Side-chain replacements in an antibody against a SpoVT-AbrB domain-containing protein

The target, from Thiohalobacter thiocyanaticus, has this sequence: MPKLDSRRRITLPENLCKQAGLGPGDELACFLINDRITVTKAAPHDSRGHNLSSQVLAVYEHADRVFHSHEAAAEWMTSPQRGLGMHTPSDLLTSDEGIQQVDDLLGRIEHGDYS

The starting antibody Fv has these heavy (HC) and light (LC) variable domains: VH: QVQLVQSGAEVKKPGSSVKVSCKASGGTSSEGGFSWVRQAPGQGLEWMGWINFGLDMINYAQKFQGRVIITADESSNTAYMELNSLKSEDTAVYYCAKAIVKRRYPRSYSDVKIEVIWGQGTMVTVSS VL: DIVLTQTPLSLPVSLGDQASISCRSSQSVVYSDGSPFFHWYLQKPGQSPKLLIYKVSNRASGVPDRFSGSGSGTDFTLKISRVEAEDLGVYFCSQKVGPGIITFGAGTKLELK

Predicted complex (target, then binder):
């Protein structure tokens, strides 16, 4: 089990990196969501060069509000969803279009018991 | 106007199962999900679970996980709640309910009206 | 787990009285608009529950303006300005705490003295 050192560093478990598609040299982004540190590949930029990290963070925060359970939100974000053509929500957060698709579905879940 | 009509009263023995139906009709009755709520005699309301076919989602109350099965038939706009391994404390009126959220604009949630429609209730009596 | 605590559990009144019912949530649950899906229902004897107030303070269709809801955070209140005979029954608060997931208060019986 990794330990946080005095410079706030840890060794990520190899199996988790493989499952998350992380490899040596990857640029990473870190987010604080409900007192949990989430580590992902750095978000891409939109067609205008704008960094999408704030939009990705907003989607994760939206999921937490919708499910009112960080565990349930995380499970939903990492499971294939029929409302997204069986794509996994976290995999779609690489483009404006994917971010919008995920956020729209979260809004429908949040407000509507209808489609 | 949306209406929910439930199947009739049932008398069951302990250890058996019951399956209650709830048919939605009228207006925009194909929208939204179905909630199942029960009420023991003289007691309060107890949420059991919910299904939304359009969102491909189902949730169960922890207390009923493993004993309750909620399904829906979208073509007939009917939901079903099956409760297994019945005990005397399962004697209650079982309600279905449907929440309808009406929006002024697509993808906008800033001006919504909510209606909640309840079925008439189904009395299930569990006795030896 | 989120628990709703209603007080009082029984509220004897005379017709024409003002009535006030409290519901406290063990945890604040708000959605993207900053407002909870917090509702009030009335169940008259032998009937299904009916929606009175949705999202804290909005009256449902057909609900008289003598009913009002208020509150924020964890504390919510239903008020009836002048109780009429048709208002007697059991009042339940509820809160949506996840997709289709609802918790209910234990109920408050509004009854004649």
């Amino acid at each position: 089990m990794p330990k946080l050192d005095s410079r706030r560093r840890i060794t990520l478990p190899e199996n988790l990196c493989k499952q998350a598609g992380l490899g040596p040299g990857d640029e990473l982004a870190c987010f604080l969501i409900n007192d949990r540190i989430t580590v992902t590949k750095a978000a891409p930029h939109d067609s205008r060069g704008h960094n999408l990290s704030s939009q990705v963070l907003a989607v994760y925060e939206h999921a937490d509000r919708v499910f009112h359970s960080h565990e349930a939100a995380a499970e939903w974000m990492t499971s294939p969803q029929r409302g997204l053509g069986m794509h996994t929500p976290s995999d779609l957060l690489t483009s404006d279009e994917g971010i919008q698709q995920v956020d729209d579905l979260l809004g429908r879940i949040e407000h509507g018991d209808y489609s | 106007q949306v209406q929910l009509v439930q199947s009739g009263a049932e008398v069951k023995k302990p250890g058996s199962s019951v399956k209650v139906s709830c048919k939605a009709s009228g207006g925009t009755s194909s929208e939204g999900g179905f909630s199942w709520v029960r009420q023991a005699p003289g007691q309060g309301l107890e949420w059991m679970g919910w299904i939304n076919f359009g969102l491909d989602m189902i949730n169960y109350a922890q207390k009923f996980q493993g004993r309750v099965i909620i399904t829906a038939d979208e073509s007939s706009n009917t939901a079903y709640m099956e409760l297994n391994s019945l005990k005397s404390e399962d004697t209650a009126v079982y309600y279905c309910a449907k929440a309808i959220v009406k929006r002024r604009y697509p993808r906008s949630y800033s001006d919504v009206k909510i209606e909640v429609i309840w079925g008439q209730g189904t009395m299930v009596t569990v006795s030896s | 787990d989120i628990v709703l605590t209603q007080t009082p559990l029984s509220l004897p009144v005379s017709l024409g009285d003002q009535a006030s019912i409290s519901c406290r949530s063990s945890q604040s649950v708000v959605y993207s608009d900053g407002s909870p899906f917090f509702h009030w229902y009335l169940q008259k004897p032998g009937q299904s529950p009916k929606l009175l107030i949705y999202k804290v303070s909005n009256r449902a269709s057909g609900v008289p303006d003598r009913f009002s809801g208020s509150g924020s955070g964890t504390d919510f209140t239903l008020k009836i300005s002048r109780v009429e005979a048709e208002d007697l029954g059991v009042y339940f608060c509820s809160q949506k705490v996840g997709p289709g997931i609802i918790t209910f208060g234990a109920g408050t019986k509004l009854e004649l003295k």

The site combines helical target residues (His62, Arg65 to Phe67, and much of Gln100 to His111) with loops around His68, Arg82 and the C-terminal tail. Initially, HC Leu55, HC Met57 and LC Pro99 cover target Ile109, HC Asp56 and HC Arg107 form salt bridges with target Arg82 and Asp104 respectively, and LC Ser32 hydrogen-bonds to target His62 and Glu110.

All structures and binding effects here are model predictions, not experimental findings. Numbering is sequential along each chain, and antibody residues always carry HC or LC. Each variant is built on and compared with the incumbent, the best design so far.

The first variant changes HC Gly54 to Arg and HC Asp56 to Gly in CDR-H2, and LC Val29 to Leu and LC Val30 to Leu in CDR-L1. It ranks better and becomes the incumbent. The salt bridge to target Arg82 disappears, but the backbone of HC Phe53 now hydrogen-bonds to that arginine, perhaps helped by glycine's flexibility. LC Leu29 stays against target His68, and the other new residues only graze the target. No single replacement can be credited.

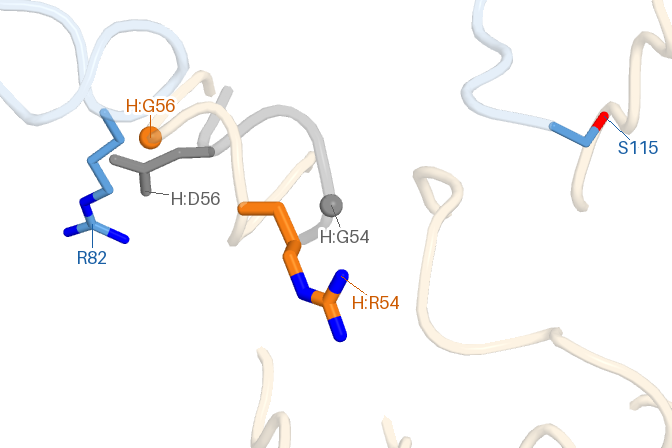
HC Gly54 to Arg and HC Asp56 to Gly near target Arg82 and Ser115, with old side chains gray, new ones orange and target residues blue. Each close-up shows one of several predicted models, with close polar atoms joined by dashes; a bond that most other predictions lack is treated as absent in the text.

Changing LC Leu29 to Asn leaves the ranking about level, so the incumbent stays. Asparagine rests against target His68 just as leucine does, suggesting that this contact does not require a hydrophobic side chain.

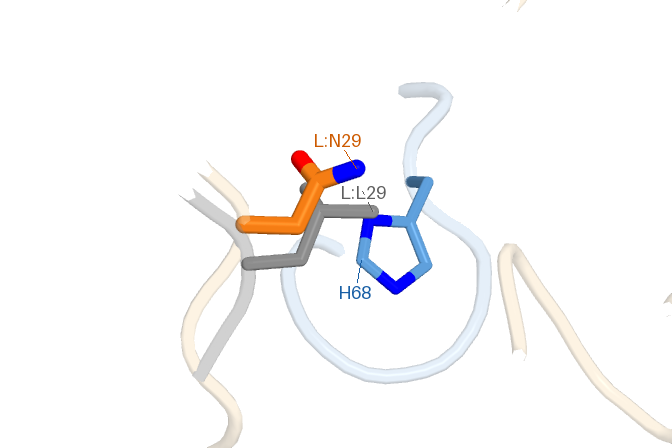
LC Leu29 to Asn beside target His68.

HC Arg54 to His is computed to be roughly neutral and is not kept. Both side chains only skim target Arg82 and Gly83, although neighboring HC Phe53 gains contact with the arginine. A full positive charge seems unnecessary at this peripheral position.

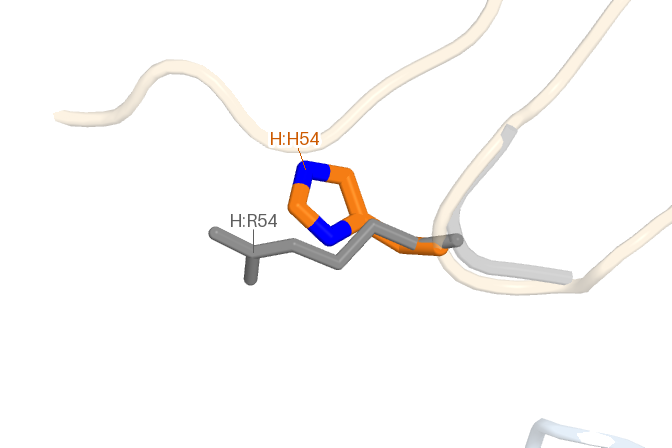
HC Arg54 to His, with no target residue near enough to draw.

The next variant combines HC Phe53 to Trp in CDR-H2, HC Val101 to Asn and HC Lys102 to Glu in CDR-H3, and LC Phe37 to His in CDR-L1. It ranks about the same, and the incumbent stands. The tryptophan leans on target Arg82, the asparagine hydrogen-bonds to the backbone of target His111, and the histidine reaches target Tyr114. HC position 102 makes no lasting contact with either charge. Extra contacts evidently need not improve a design.

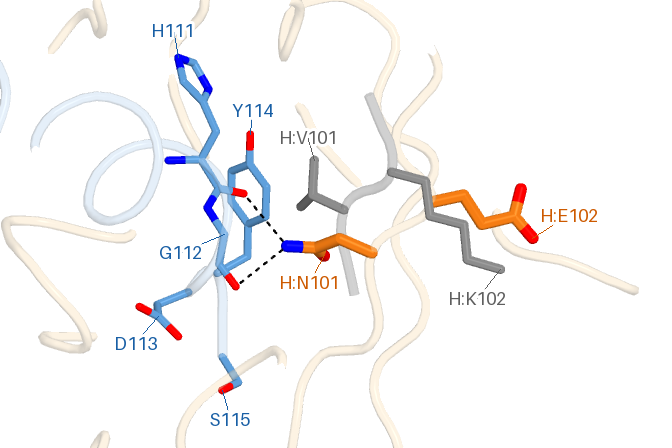
HC Val101 to Asn and HC Lys102 to Glu beside target His111 through Ser115.

HC Leu55 to Phe, in CDR-H2, is favored by the calculation and gives a new incumbent. Leucine in the previous incumbent only brushes this region, whereas phenylalanine settles against target Leu105, Arg108 and Ile109. The larger, flat ring probably covers this greasy helix face more fully. HC Phe53 also gains contact with target Arg82, and LC Leu30 with target Arg65.

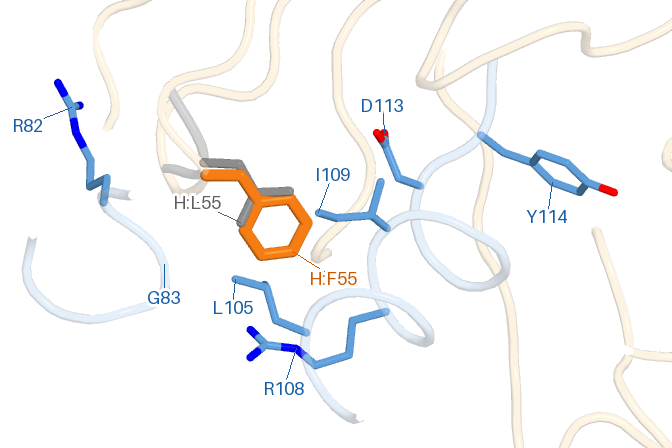
HC Leu55 to Phe among target Arg82, Leu105, Arg108, Ile109 and Tyr114.

Replacing HC Gly32 with Leu in CDR-H1, HC Lys98 with Arg in CDR-H3, LC Leu30 with Ile and LC Phe37 with Trp is expected to hurt, and the set is dropped. The HC replacements add no firm contact. Isoleucine loses leucine's contact with target Arg65, and tryptophan keeps target His111 but not Glu110. LC Lys96 also loses its hydrogen bond to the target Ile109 backbone, and LC Pro99 leaves target Val66, suggesting a less snug light chain.

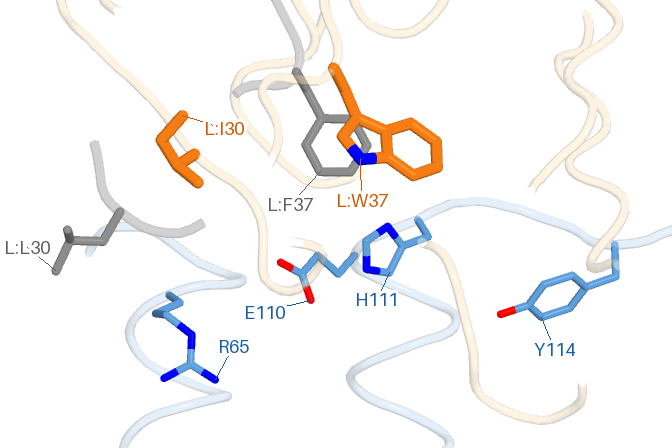
LC Phe37 to Trp and LC Leu30 to Ile near target Arg65, Glu110, His111 and Tyr114.

A variant with HC Phe53 to Glu, HC Val101 to Ile and LC Phe37 to Tyr ranks worse and is set aside. Isoleucine and tyrosine both reach target Tyr114, and the tyrosine hydrogen-bonds to target His111. However, glutamate keeps only the backbone bond to target Arg82, giving up the ring's contact without forming a salt bridge. The LC Leu30 contact with target Arg65 and the LC Lys96 bond to target Ile109 also vanish, and these losses may outweigh the gains.

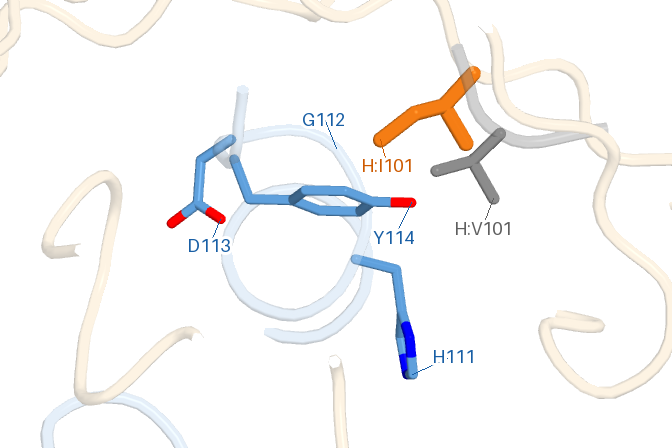
HC Val101 to Ile beside target His111 through Tyr114.

HC Glu31 to Lys in CDR-H1, HC Phe53 to Glu and LC Tyr31 to Leu in CDR-L1 are together computed to be favorable, and this variant takes over as incumbent. The antibody sits differently on the target. The lysine trades a salt bridge with target Arg108 for contact with Ser115, and the leucine lies against target Glu110 and His111, where tyrosine lay against His68. This time HC Glu53 does pair with the positive charge of target Arg82. HC Trp50, HC Asn52 and HC Phe55 gather around target Tyr114, while the phenylalanine leaves target Arg108. Since the same glutamate appeared in a variant that ranked worse, the benefit probably depends on the combination and its new placement.

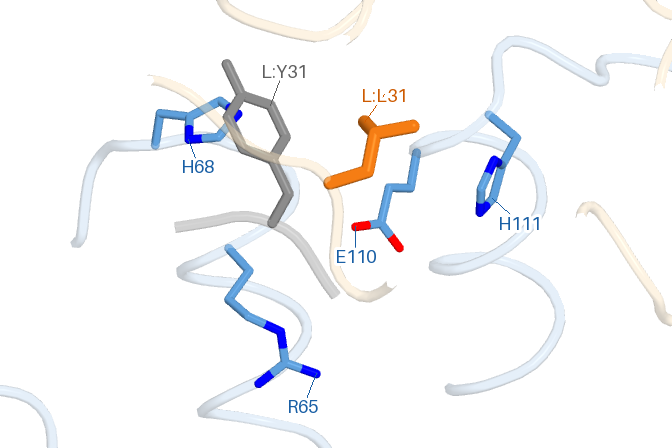
LC Tyr31 to Leu near target Arg65, His68, Glu110 and His111.

Next come HC Trp50 to Tyr in CDR-H2, LC Ser32 to Lys in CDR-L1 and LC Val97 to Thr in CDR-L3. The calculation strongly disfavors them, and none is kept. The smaller ring no longer holds target Tyr114. Serine's hydrogen bonds to target Arg65 and Glu110 are lost, plausibly because lysine is too long and brings a like charge toward the arginine. Threonine's contact with target His68 and a new salt bridge from LC Asp33 to target Arg65 apparently cannot compensate.

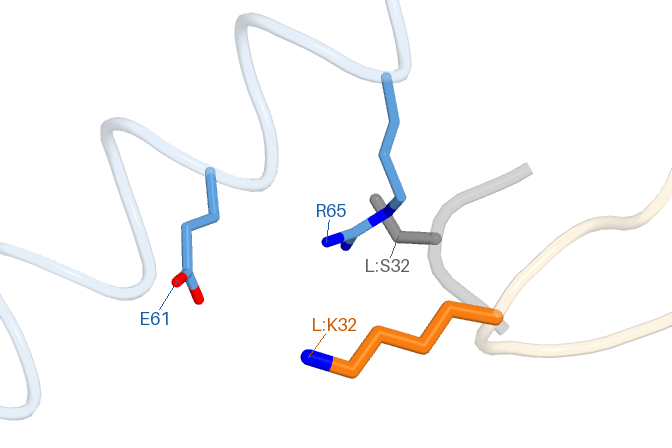
LC Ser32 to Lys near target Glu61 and Arg65, with the old binder superimposed on the new pose.

With HC Phe55 to Gly, LC Leu29 to Met, LC Leu31 to Trp and LC Ser32 to Arg, the design ranks far worse, and the incumbent remains. The complex cannot be modelled reliably, so only the old contacts offer clues. Glycine removes the ring covering target Leu105, Ile109 and Tyr114, while tryptophan and arginine may crowd the area around target Glu110.

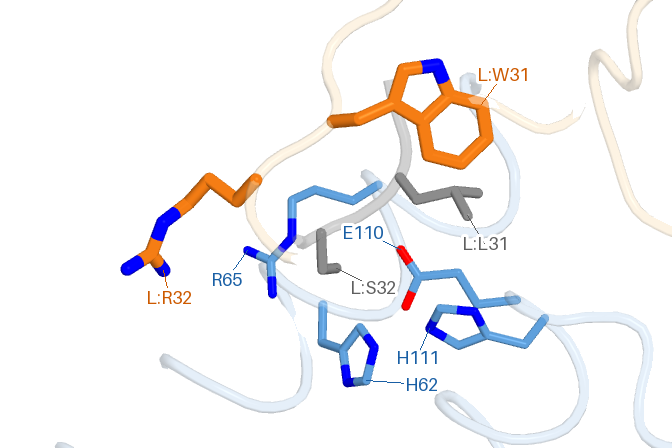
LC Ser32 to Arg and LC Leu31 to Trp, superimposed on the incumbent's pose near target His62, Arg65, Glu110 and His111.

HC Ala99 to Arg, in CDR-H3, is computed to be unfavorable and is discarded. Alanine has no stable target contact, and arginine only grazes target Gly112. The contacts do not explain the decline, though a long charged side chain may fit poorly at the base of the loop.

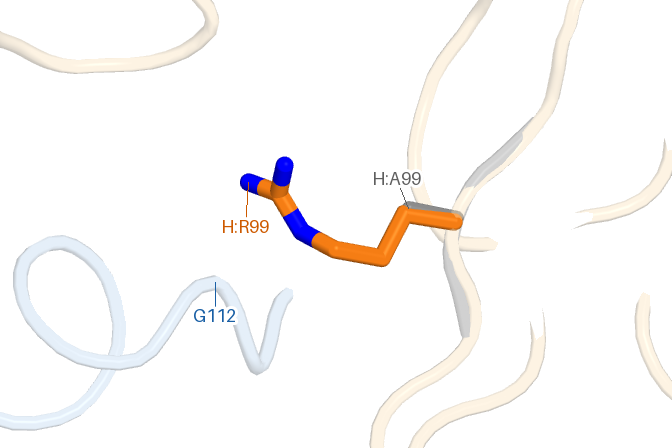
HC Ala99 to Arg near target Gly112.

Another variant carries HC Phe55 to Trp, HC Val101 to Leu, LC Phe37 to Lys and, in CDR-L3, LC Gly100 to Leu. It is expected to hurt greatly and is not adopted. The larger HC side chains touch more of the target, but lysine abandons target His111 for a hydrogen bond to His68, and LC Leu100 finds no partner. HC Tyr109 loses its hydrogen bond to target Asp113, LC Ser32 loses its bond to target Arg65, and HC Arg103 approaches the like-charged target Arg108. Added bulk may come at the cost of polar pairing.

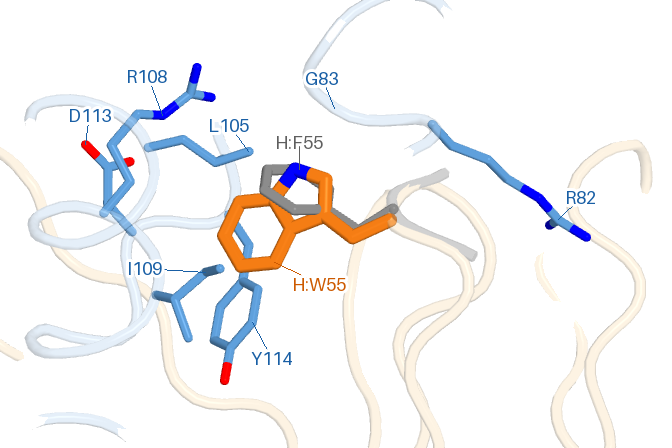
HC Phe55 to Trp among target Arg82, Leu105, Arg108, Ile109, Asp113 and Tyr114.

HC Trp50 to Val, HC Val101 to Ser and LC Leu29 to Ser together rank far worse, leaving the incumbent in place. HC Ser101 touches target Tyr114 and forms a backbone hydrogen bond with target Asp113, but LC Ser29 hardly reaches target His68. HC Val50 and HC Phe55 are both out of contact with target Tyr114, and HC Met57 leaves target Phe67 and Ile109. The hydrophobic center of the interface appears to loosen.

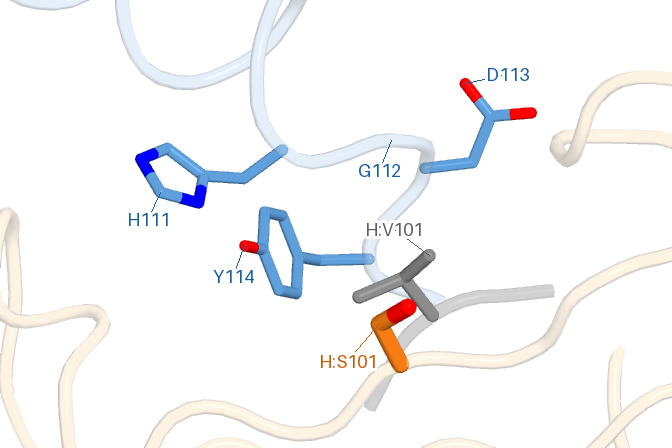
HC Val101 to Ser beside target His111 through Tyr114.

The combination of HC Met57 to Glu in CDR-H2, HC Tyr109 to Lys in CDR-H3, LC Ser32 to Ala and LC Phe37 to Leu is heavily disfavored and is dropped. No dependable binding geometry emerges. Judging from the incumbent, glutamate would put a charge against nonpolar target Phe67 and Ile109, and alanine lacks serine's hydrogen-bonding hydroxyl. Both aromatic rings beside target His111 are also removed. Any of these could contribute.

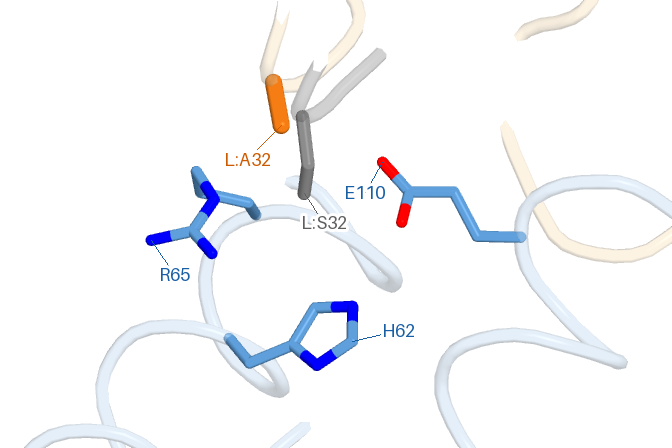
LC Ser32 to Ala near target His62, Arg65 and Glu110.

On its own, HC Arg103 to Leu in CDR-H3 ranks far worse, so the arginine stays. In the incumbent it forms a salt bridge with target Asp113, which leucine cannot do. The variant's placement is too uncertain to read contacts from, but the result suggests that this charge pair helps anchor the target's tail.

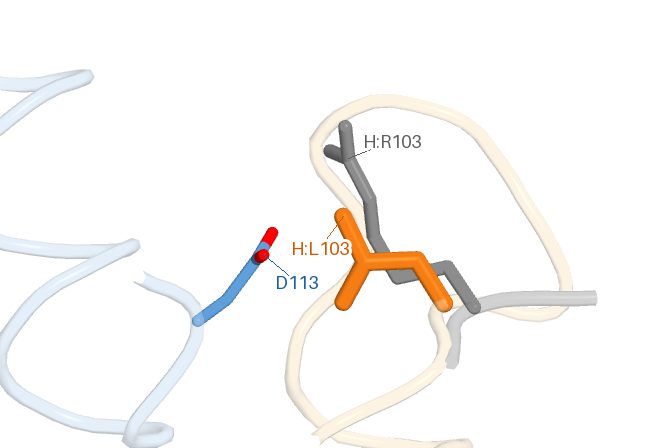
HC Arg103 to Leu, superimposed on the incumbent's pose near target Asp113.

LC Gly98 to Asn, in CDR-L3, is computed to be strongly unfavorable and is not retained. Both residues lie only loosely against target Val66 and His68, with asparagine also brushing Phe67. HC Met57 loses target Phe67, while new contacts appear elsewhere, including a salt bridge from HC Arg103 to target Asp104. These changes hardly explain so large a drop, and the loop may need glycine's small size or backbone freedom.

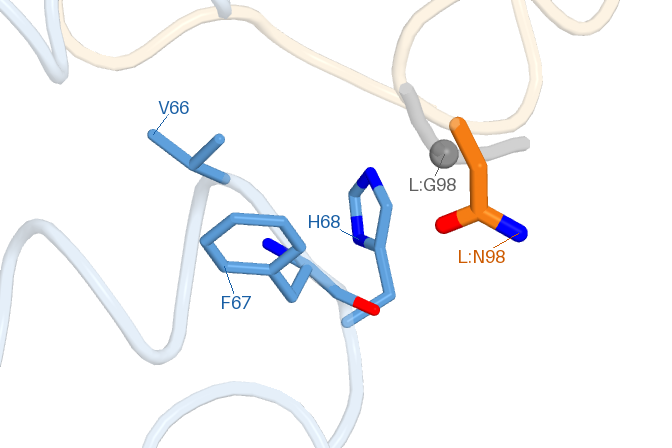
LC Gly98 to Asn near target Val66, Phe67 and His68.

The best design overall is the incumbent established by the eighth variant. It carries HC Lys31, HC Glu53, HC Arg54, HC Phe55, HC Gly56, LC Leu29, LC Leu30 and LC Leu31. It ranks far better than the start, and its predicted interface is of moderate confidence.

Its sequence is: VH: QVQLVQSGAEVKKPGSSVKVSCKASGGTSSKGGFSWVRQAPGQGLEWMGWINERFGMINYAQKFQGRVIITADESSNTAYMELNSLKSEDTAVYYCAKAIVKRRYPRSYSDVKIEVIWGQGTMVTVSS VL: DIVLTQTPLSLPVSLGDQASISCRSSQSLLLSDGSPFFHWYLQKPGQSPKLLIYKVSNRASGVPDRFSGSGSGTDFTLKISRVEAEDLGVYFCSQKVGPGIITFGAGTKLELK

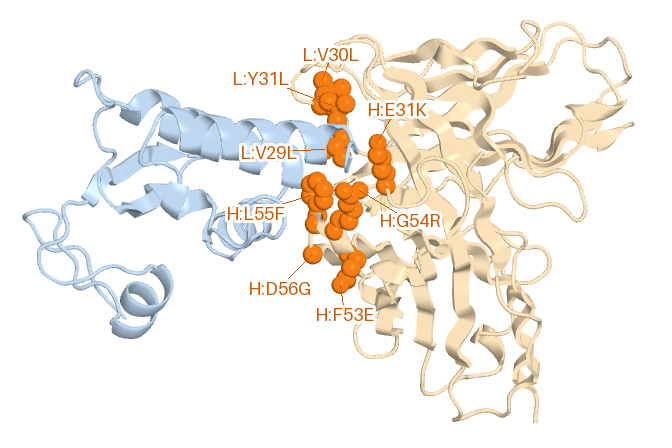
The final complex, with the target pale blue, the binder pale orange and side chains that differ from the start as orange spheres.

For this target, the predictions favor a hydrophobic center. HC Phe55, the only replacement shown to help by itself, covers target Leu105, Ile109 and Tyr114. HC Met57 and LC Pro99 cover target Phe67 and Ile109, and the large ring of HC Trp50 meets target Tyr114. HC Tyr109, LC Leu31 and LC Phe37 surround target His111.

Around that center, the predictions favor matched polar partners: HC Arg103 for target Asp113, HC Arg107 for target Asp104, HC Glu53 for target Arg82 in the final placement, and the small hydroxyl of LC Ser32 for target Arg65 and Glu110. HC position 54 and LC position 29 tolerate at least some variation.

The clearest things to avoid, each tested alone, are leucine at HC 103, asparagine at LC 98 and arginine at HC 99. Shrinking HC Trp50 or replacing LC Ser32 is also disfavored, though only tested alongside other replacements. Throughout, new contacts are a poor guide to predicted binding when existing ones are given up to make them.